# Designing a minibinder for a Paenibacillus GyrI-like domain-containing protein

Target sequence: MNKNLEIKQVDVPEMIIVGFQDKLGPNGAKHLWDQLYDRMGEIRNITNTKVGYGVIDNGLYIAGVQVQLINDIPEGMFSIIIPERPYNVFIHKGPIFTLMNTWNQISDNCQLSGLSFERYDERFNPMAEDSILELYISAT

Starting binder sequence: MELTLEELRAMFREAYDYLDLPEEEFEEDFEEFVRRFDGDPEKIFRAMVEYFKKRYDEKGMKYFPER

Modelled complex:
């Protein structure tokens, strides 16, 4: 298995994320992404419909999109704030089922404190070896 | 950096669930990969990548964000 951990620090502005949340669990977050895919059209003021965020905070995972401002959150959806701060950004290359291994490598080499998130853009392809995900870790 | 069979099993589980494959077939399917490649982790991993990519493409599943 080949995992390329590329690290750079990026200043991220505050972002409002709206989507579906659940406790972090052993079975992953696919059910949340499926809900988002099905109901994303109900979300107003999405800043970029081609980018998704998987936010990890306090034992919870939210799969969502960035909105310009909070306005009438649809039933069954939640919002979370990604705080403005510097983040260390790691690149995950590979199919989605290798993602947990990358997170484990990060946790073995870094202290994970505070909010982390995954950024999904046009480079993501769930089962493709050349799929790219960005993993953001709060910098301290 | 060495993959273990336990790590491969976890990856197999995640891919299996992602594709909504039948739970009752999971153990037999994973053990077949292990047997076919004599427990060689790198060969099993390469085979998993090819297998799940093919199954995913055949199912025509949609995902967010779409290209």
């Amino acid at each position: 298995m080949n995992k390329n951990l590329e690290i750079k620090q990026v200043d991220v502005p505050e972002m409002i994320i709206v989507g579906f949340q659940d406790k972090l669990g052993p079975n992953g977050a696919k059910h949340l992404w499926d809900q988002l895919y099905d109901r994303m059209g109900e979300i107003r003021n999405i800043t970029n419909t081609k980018v998704g965020y998987g936010v990890i905070d306090n034992g919870l995972y939210i799969a969502g999109v960035q909105v310009q401002l909070i306005n009438d959150i649809p039933e069954g959806m939640f919002s979370i704030i990604i705080p403005e701060r510097p983040y260390n950004v790691f690149i995950h290359k590979g199919p989605i089922f290798t993602l947990m291994n990358t997170w484990n490598q990060i946790s073995d080499n870094c202290q994970l404190s505070g909010l982390s998130f995954e950024r999904y853009d046009e480079r993501f392809n769930p089962m493709a070896e050349d799929s790219i995900l960005e993993l953001y870790i709060s910098a301290t | 950096m060495e993959l273990t069979l336990e790590e491969l099993r976890a990856m197999f589980r995640e891919a299996y669930d992602y594709l909504d494959l039948p739970e009752e077939e999971f153990e037999e399917d994973f053990e077949e990969f292990v047997r076919r490649f004599d427990g060689d982790p790198e060969k099993i991993f390469r085979a998993m990548v090819e297998y799940f990519k093919k199954r995913y493409d055949e199912k025509g599943m949609k995902y967010f964000p779409e290209r």

All structures and binding effects described here are computed predictions, not measurements.

## The helices facing target F97 and K30

Round 1. Binder residues A15 and F52 both rest against target F97. What does A15F/F52Y do?

Result: Predicted binding is greatly reduced, and the starting sequence remains the working design. Both new rings touch target F97, and Y52 adds a hydrogen bond to the target P126 backbone, but binder Y18 and K53 lose target M127. The added bulk may crowd this patch.

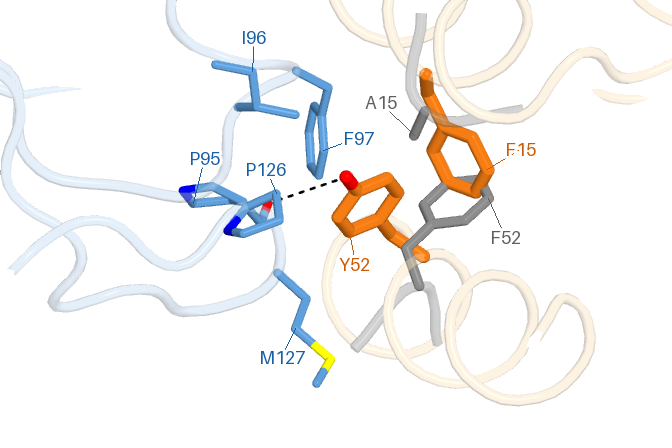
A15F/F52Y near target P95, F97, P126 and M127, with old side chains gray, new ones orange and target residues blue. These views use one predicted model apiece and draw its polar contacts as dashes; the text counts only contacts that most of the models share.

Round 2. Binder Y18 contacts target K30, I96, P126 and M127, while binder M48 grazes target F97. How does Y18Q/M48I fare?

Result: The pair is predicted to destabilize the complex severely. I48 settles against target F97, but Q18 keeps only target K30. Glutamine probably cannot cover the nonpolar surface that the ring spans.

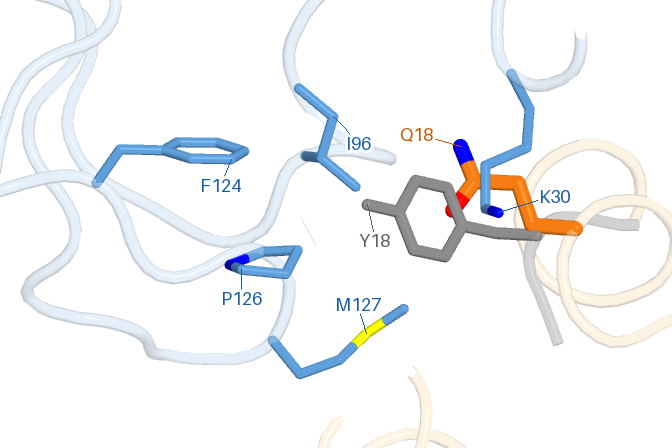
Y18Q near target K30, I96, P126 and M127.

Round 3. Y18D/E66F replaces the same tyrosine, along with a binder glutamate lying against target Y37. What follows?

Result: Predicted binding falls sharply. The variant cannot be placed reliably, so its contacts are unknown. A charge in the largely nonpolar site of binder Y18 is a plausible cost.

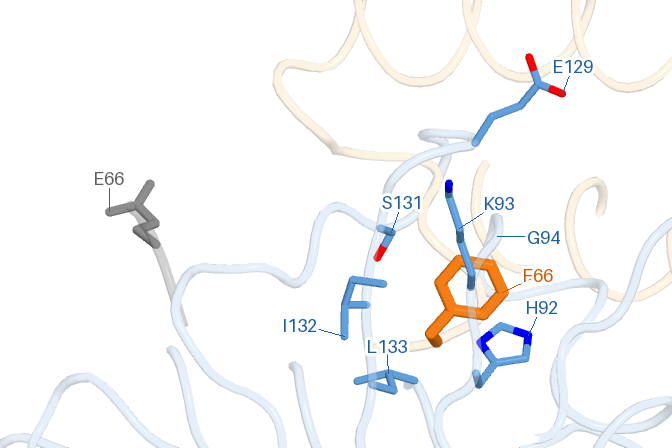
E66F, with the variant laid onto the earlier design's pose, near target H92, K93, E129 and I132.

Round 4. Binder D20 just reaches target K30, and binder F52 meets target F97. What comes of D20E/F52L?

Result: A large loss of binding is predicted. E20 forms a salt bridge with target K30 but approaches the like charge of target D34. L52 still touches target F97. Repulsion, the loss of an aromatic partner, or both could be responsible.

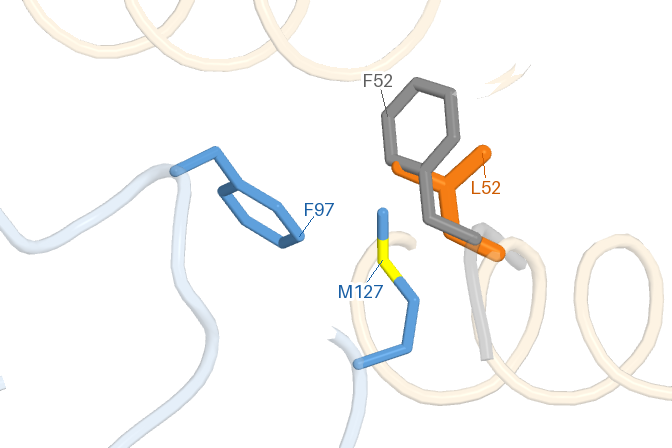
F52L beside target F97 and M127.

Round 5. With binder E7 brushing target N101 and binder F52 on target F97, what does E7N/F52W do?

Result: It is predicted to destabilize the complex strongly. Both positions keep their partners, but binder R46 loses its salt bridge to target E129, and binder K53 leaves target A128. The larger ring may displace the helix carrying them.

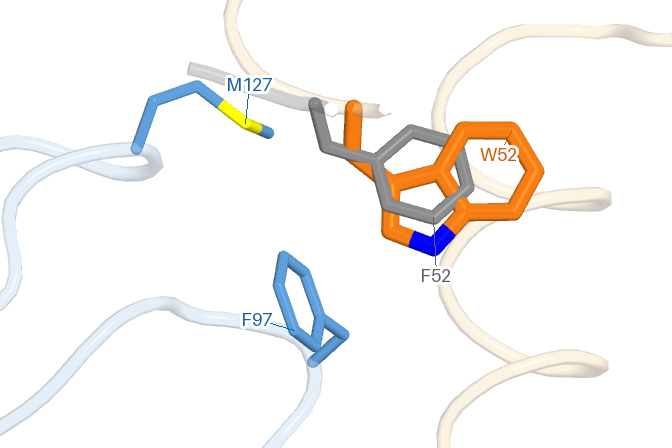
F52W beside target F97 and M127.

## The patches around target N101, Y37 and E129

Round 6. Binder M11 lies against target M1, F97, T98 and N101, and binder K62 against target Y37. What is the effect of M11N/K62Y?

Result: Predicted binding is essentially unchanged, so neither change is kept. N11 hydrogen-bonds to target N101 and the target F97 backbone, while Y62 stays on target Y37. The new bonds may offset lost packing, including that of binder F64 on target Y37 and T49.

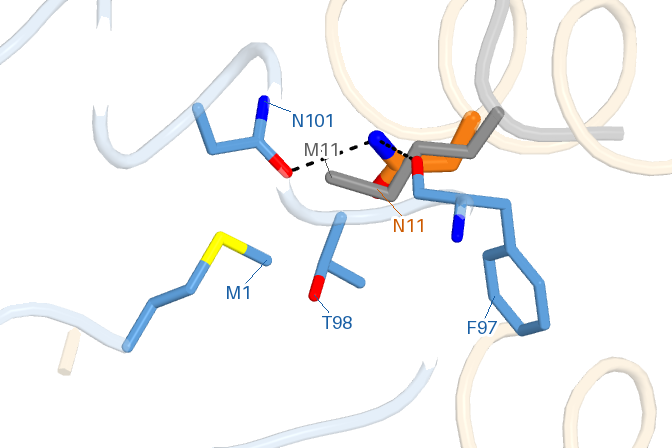
M11N among target M1, F97, T98 and N101.

Round 7. Binder L3 touches target M1, and binder R67 hydrogen-bonds to the backbone of target E122 and R123. How does L3F/R67L compare?

Result: Predicted binding stays about level. F3 adds contact with target N101, while L67 has no lasting partner. A gain may cancel a loss, or both may matter little.

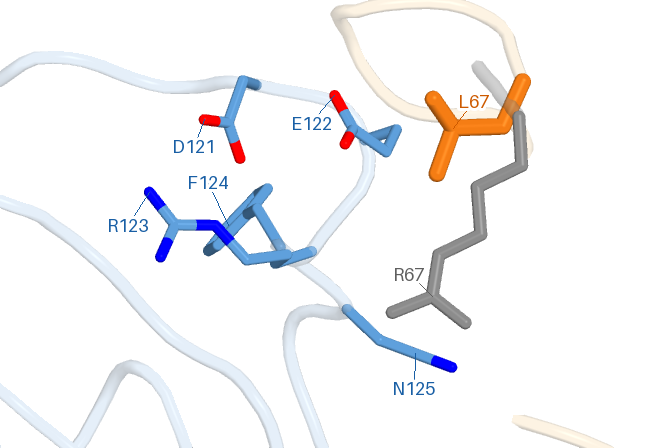
R67L near target E122, R123 and F124.

Round 8. Binder E7 skims target N101, and binder R46 forms a salt bridge with target E129. What happens with E7K/R46Y?

Result: Predicted binding is reduced. Neither new side chain holds a target contact, and binder M11 slips off target T98 and N101. The missing charge pair is a likely contributor.

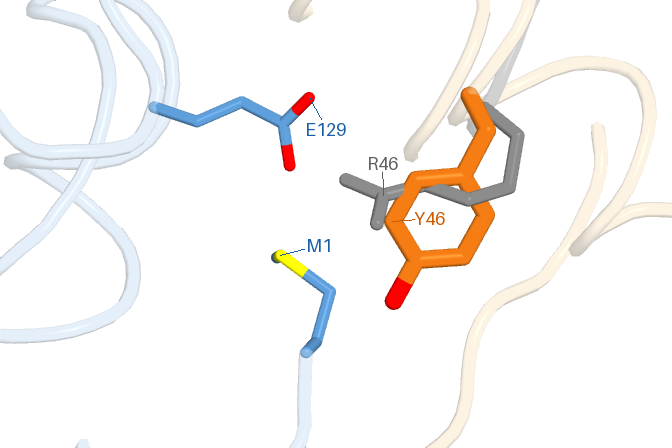
R46Y near target M1 and E129.

Round 9. E7D/E66D shortens two binder glutamates, the first grazing target N101 and the second resting on target Y37. Does length matter?

Result: No appreciable shift in binding is predicted. Both aspartates retain the charge and the partners, which suggests that exact reach is unimportant here.

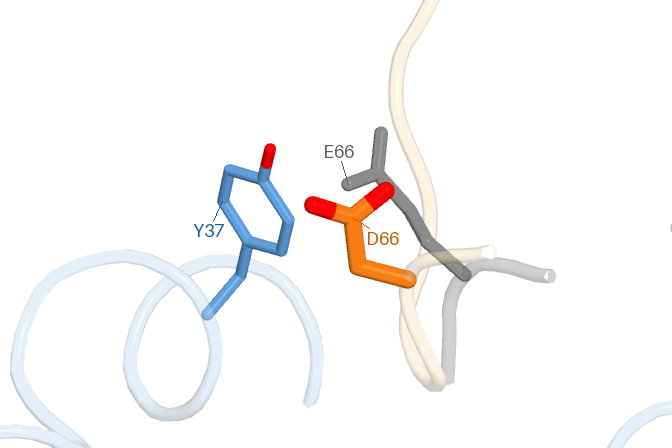
E66D beside target Y37.

Round 10. Binder M1 lightly touches target M1, K3 and Q105, while binder M11 contacts target M1, F97, T98 and N101. What does M1Q/M11N bring?

Result: The pair is predicted to stabilize the complex, and both changes enter the working design. Q1 has no steady partner. N11 packs against target F97 and T98 and hydrogen-bonds to target N101 and the target F97 backbone. Binder A10 and E14 gain target M100, and binder L19 gains target M127. The compact amide may let the helix sit closer, but M11N gives no net gain in round 6, so it cannot take sole credit.

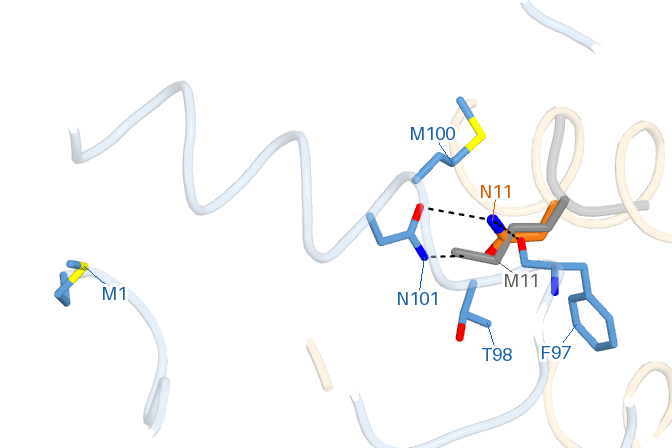
M11N among target F97, T98, M100 and N101.

Round 11. Binder D17 brushes target N27, and binder V49 now leans on target E129. What follows from D17N/V49H?

Result: Predicted binding is much the same, and the pair is set aside. N17 remains peripheral. H49 adds target P95 and F97 and a hydrogen bond to the target M127 backbone. Binder R46 loses its salt bridge and binder F52 loses target F97, perhaps cancelling those gains.

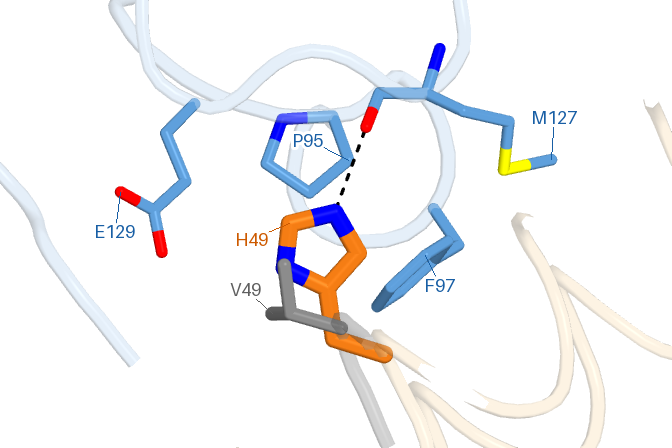
V49H among target P95, F97, M127 and E129.

## The binder's tail, from target P126 to W33

Round 12. Binder A15 touches target F97, and binder Y63 lies along target F124, N125 and P126. How does A15G/Y63S fare?

Result: Predicted binding holds roughly steady. G15 only grazes target F97, S63 keeps just target P126, and binder N11 loses target F97. A new hydrogen bond from binder E7 to target N101 may compensate.

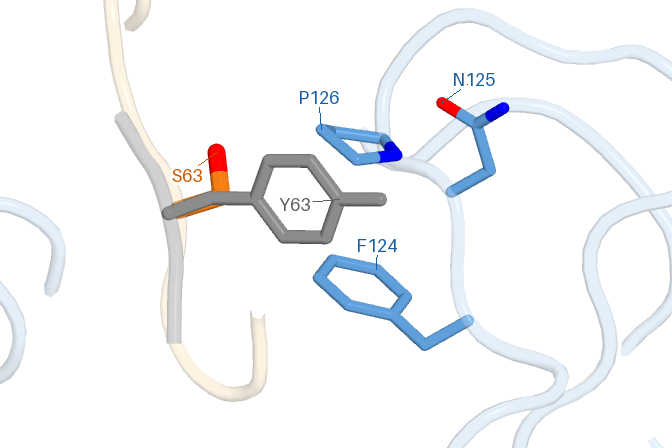
Y63S beside target F124, N125 and P126.

Round 13. Binder P65 nestles against target K50, Y120 and D121, and binder E66 hydrogen-bonds to target Y37. What does P65W/E66V do?

Result: These changes are predicted to destabilize the complex. W65 retains only target K50, V66 moves to target F124, N125 and P126, and binder Y63 turns toward target D34 and Y37. The tail appears to rearrange, possibly because proline no longer restrains it.

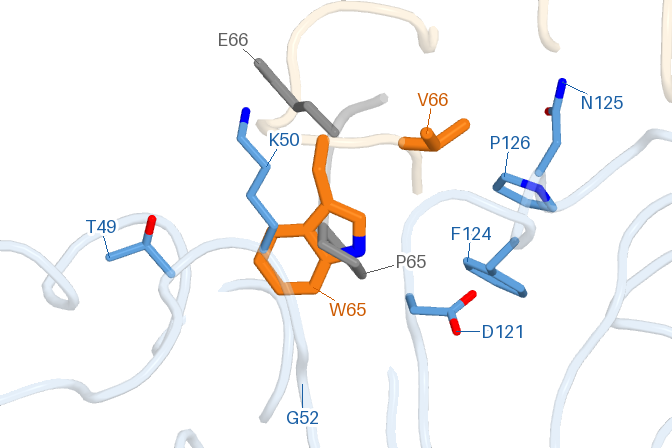
P65W/E66V near target K50, D121, F124 and P126.

Round 14. Binder F52 sits on target F97, while binder R67 now only skims target E122 and its neighbours. What comes of F52W/R67K?

Result: Predicted binding drops. K67 stays marginal and W52 keeps target F97, but binder N11 loses target T98 and binder L19 loses target M127. As in round 5, tryptophan may disturb the surrounding fit.

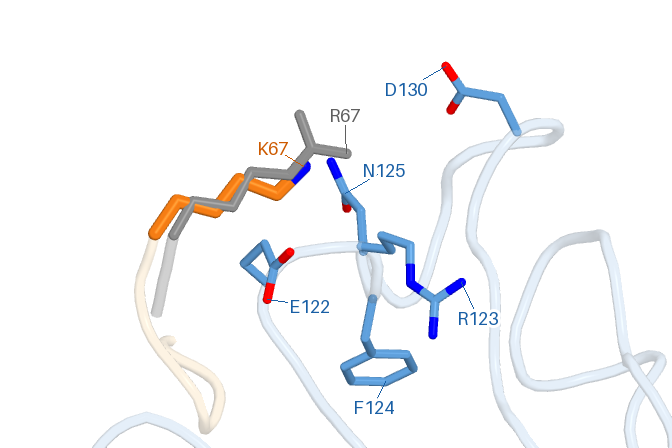
R67K near target E122, F124 and N125.

Round 15. Binder L3 now just reaches target N101, and binder Y63 covers target F124, N125 and P126. What is the effect of L3F/Y63S?

Result: Predicted binding is improved, and both changes join M1Q/M11N in the working design. F3 lies against target T98 and N101, S63 keeps target P126, and binder N11 gives up target F97 and T98. The new ring's packing plausibly helps, though each change also appears in an earlier neutral pair and neither is tested alone.

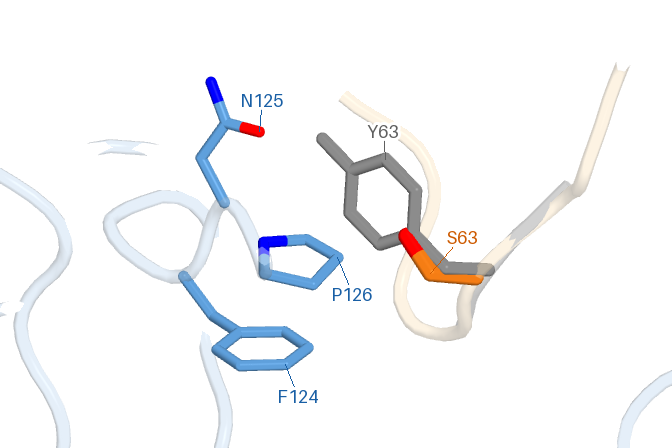
Y63S beside target F124, N125 and P126.

Round 16. Binder E14 touches target F97 and M100, and binder F64 sits among target W33, L36, M40, T49, V51, G52 and V65. What happens with E14N/F64L?

Result: The complex is predicted to be less stable. N14 keeps only target F97, and L64 only target W33. Leucine is probably too small to fill this mostly hydrophobic pocket, although the lost contact with target M100 may also count.

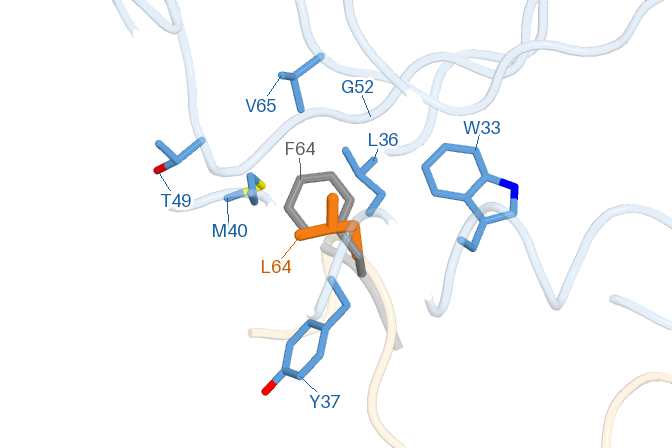
F64L among target W33, L36, M40 and V65.

## The third helix, facing target T98 and E129

Round 17. Binder F37 has no lasting target contact, and binder R46 pairs with target E129. How does F37Y/R46K compare?

Result: Predicted binding is practically unchanged, and the working design stands. Y37 stays off the interface and K46 preserves the salt bridge, suggesting that either positive side chain serves.

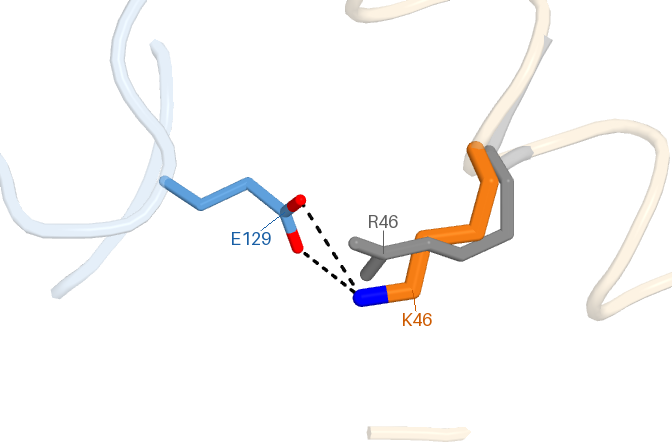
R46K beside target E129.

Round 18. Binder F45 rests on target T98, next to the bridge from binder R46 to target E129. What does F45L/R46L do?

Result: The pair is predicted to destabilize the complex. L45 shifts to target M1 and L46 finds no steady partner. Binder N11, M48 and V49 gain contact with target F97, apparently too little to replace the ring and the charge pair.

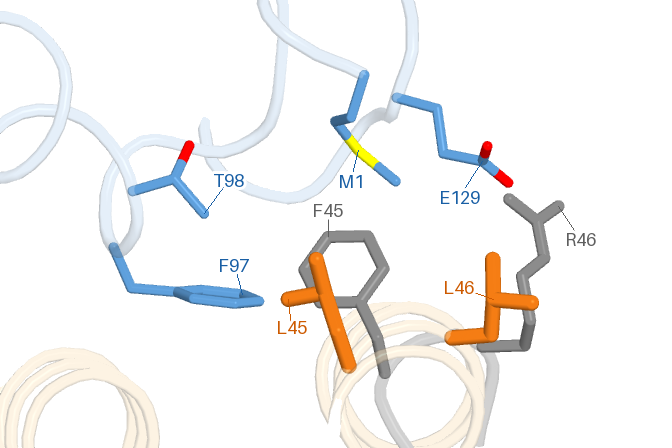
F45L/R46L near target M1, F97, T98 and E129.

## The whole interface

The best design by predicted binding carries M1Q/L3F/M11N/Y63S: QEFTLEELRANFREAYDYLDLPEEEFEEDFEEFVRRFDGDPEKIFRAMVEYFKKRYDEKGMKSFPER

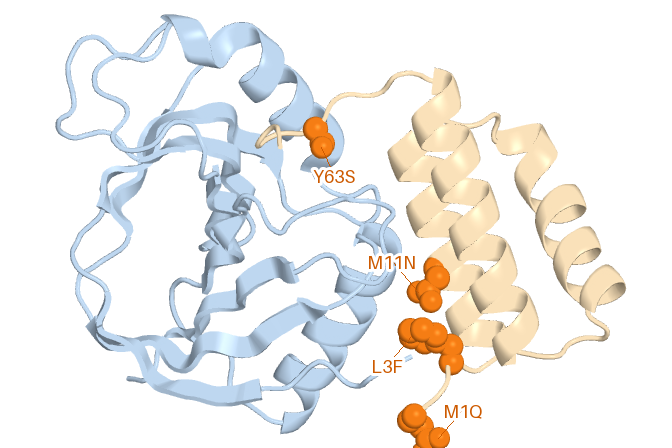
The final complex, with the target pale blue, the binder pale orange and side chains that differ from the start as orange spheres.

Because the changes come in pairs, preferences at single positions are inferences. On the binder's helices, the predictions favor tyrosine at 18 across target K30, I96, P126 and M127, phenylalanine at 52 and a small residue at 15 against target F97, and arginine or lysine at 46 opposite target E129. Around target T98 and N101, they favor phenylalanines at binder positions 3 and 45 and a hydrogen-bonding asparagine at 11, accompanied by glutamine at 1.

In the binder's tail, the predictions favor F64 filling the pocket by target W33, with P65 beside it, while positions 63 and 67 tolerate smaller side chains. They disfavor short polar residues at binder position 18, leucine or a bulkier ring at 52, an uncharged residue at 46, leucine at 64 and tryptophan at 65. New contacts appear to be worth little when they displace the packing and charge pairing already in place.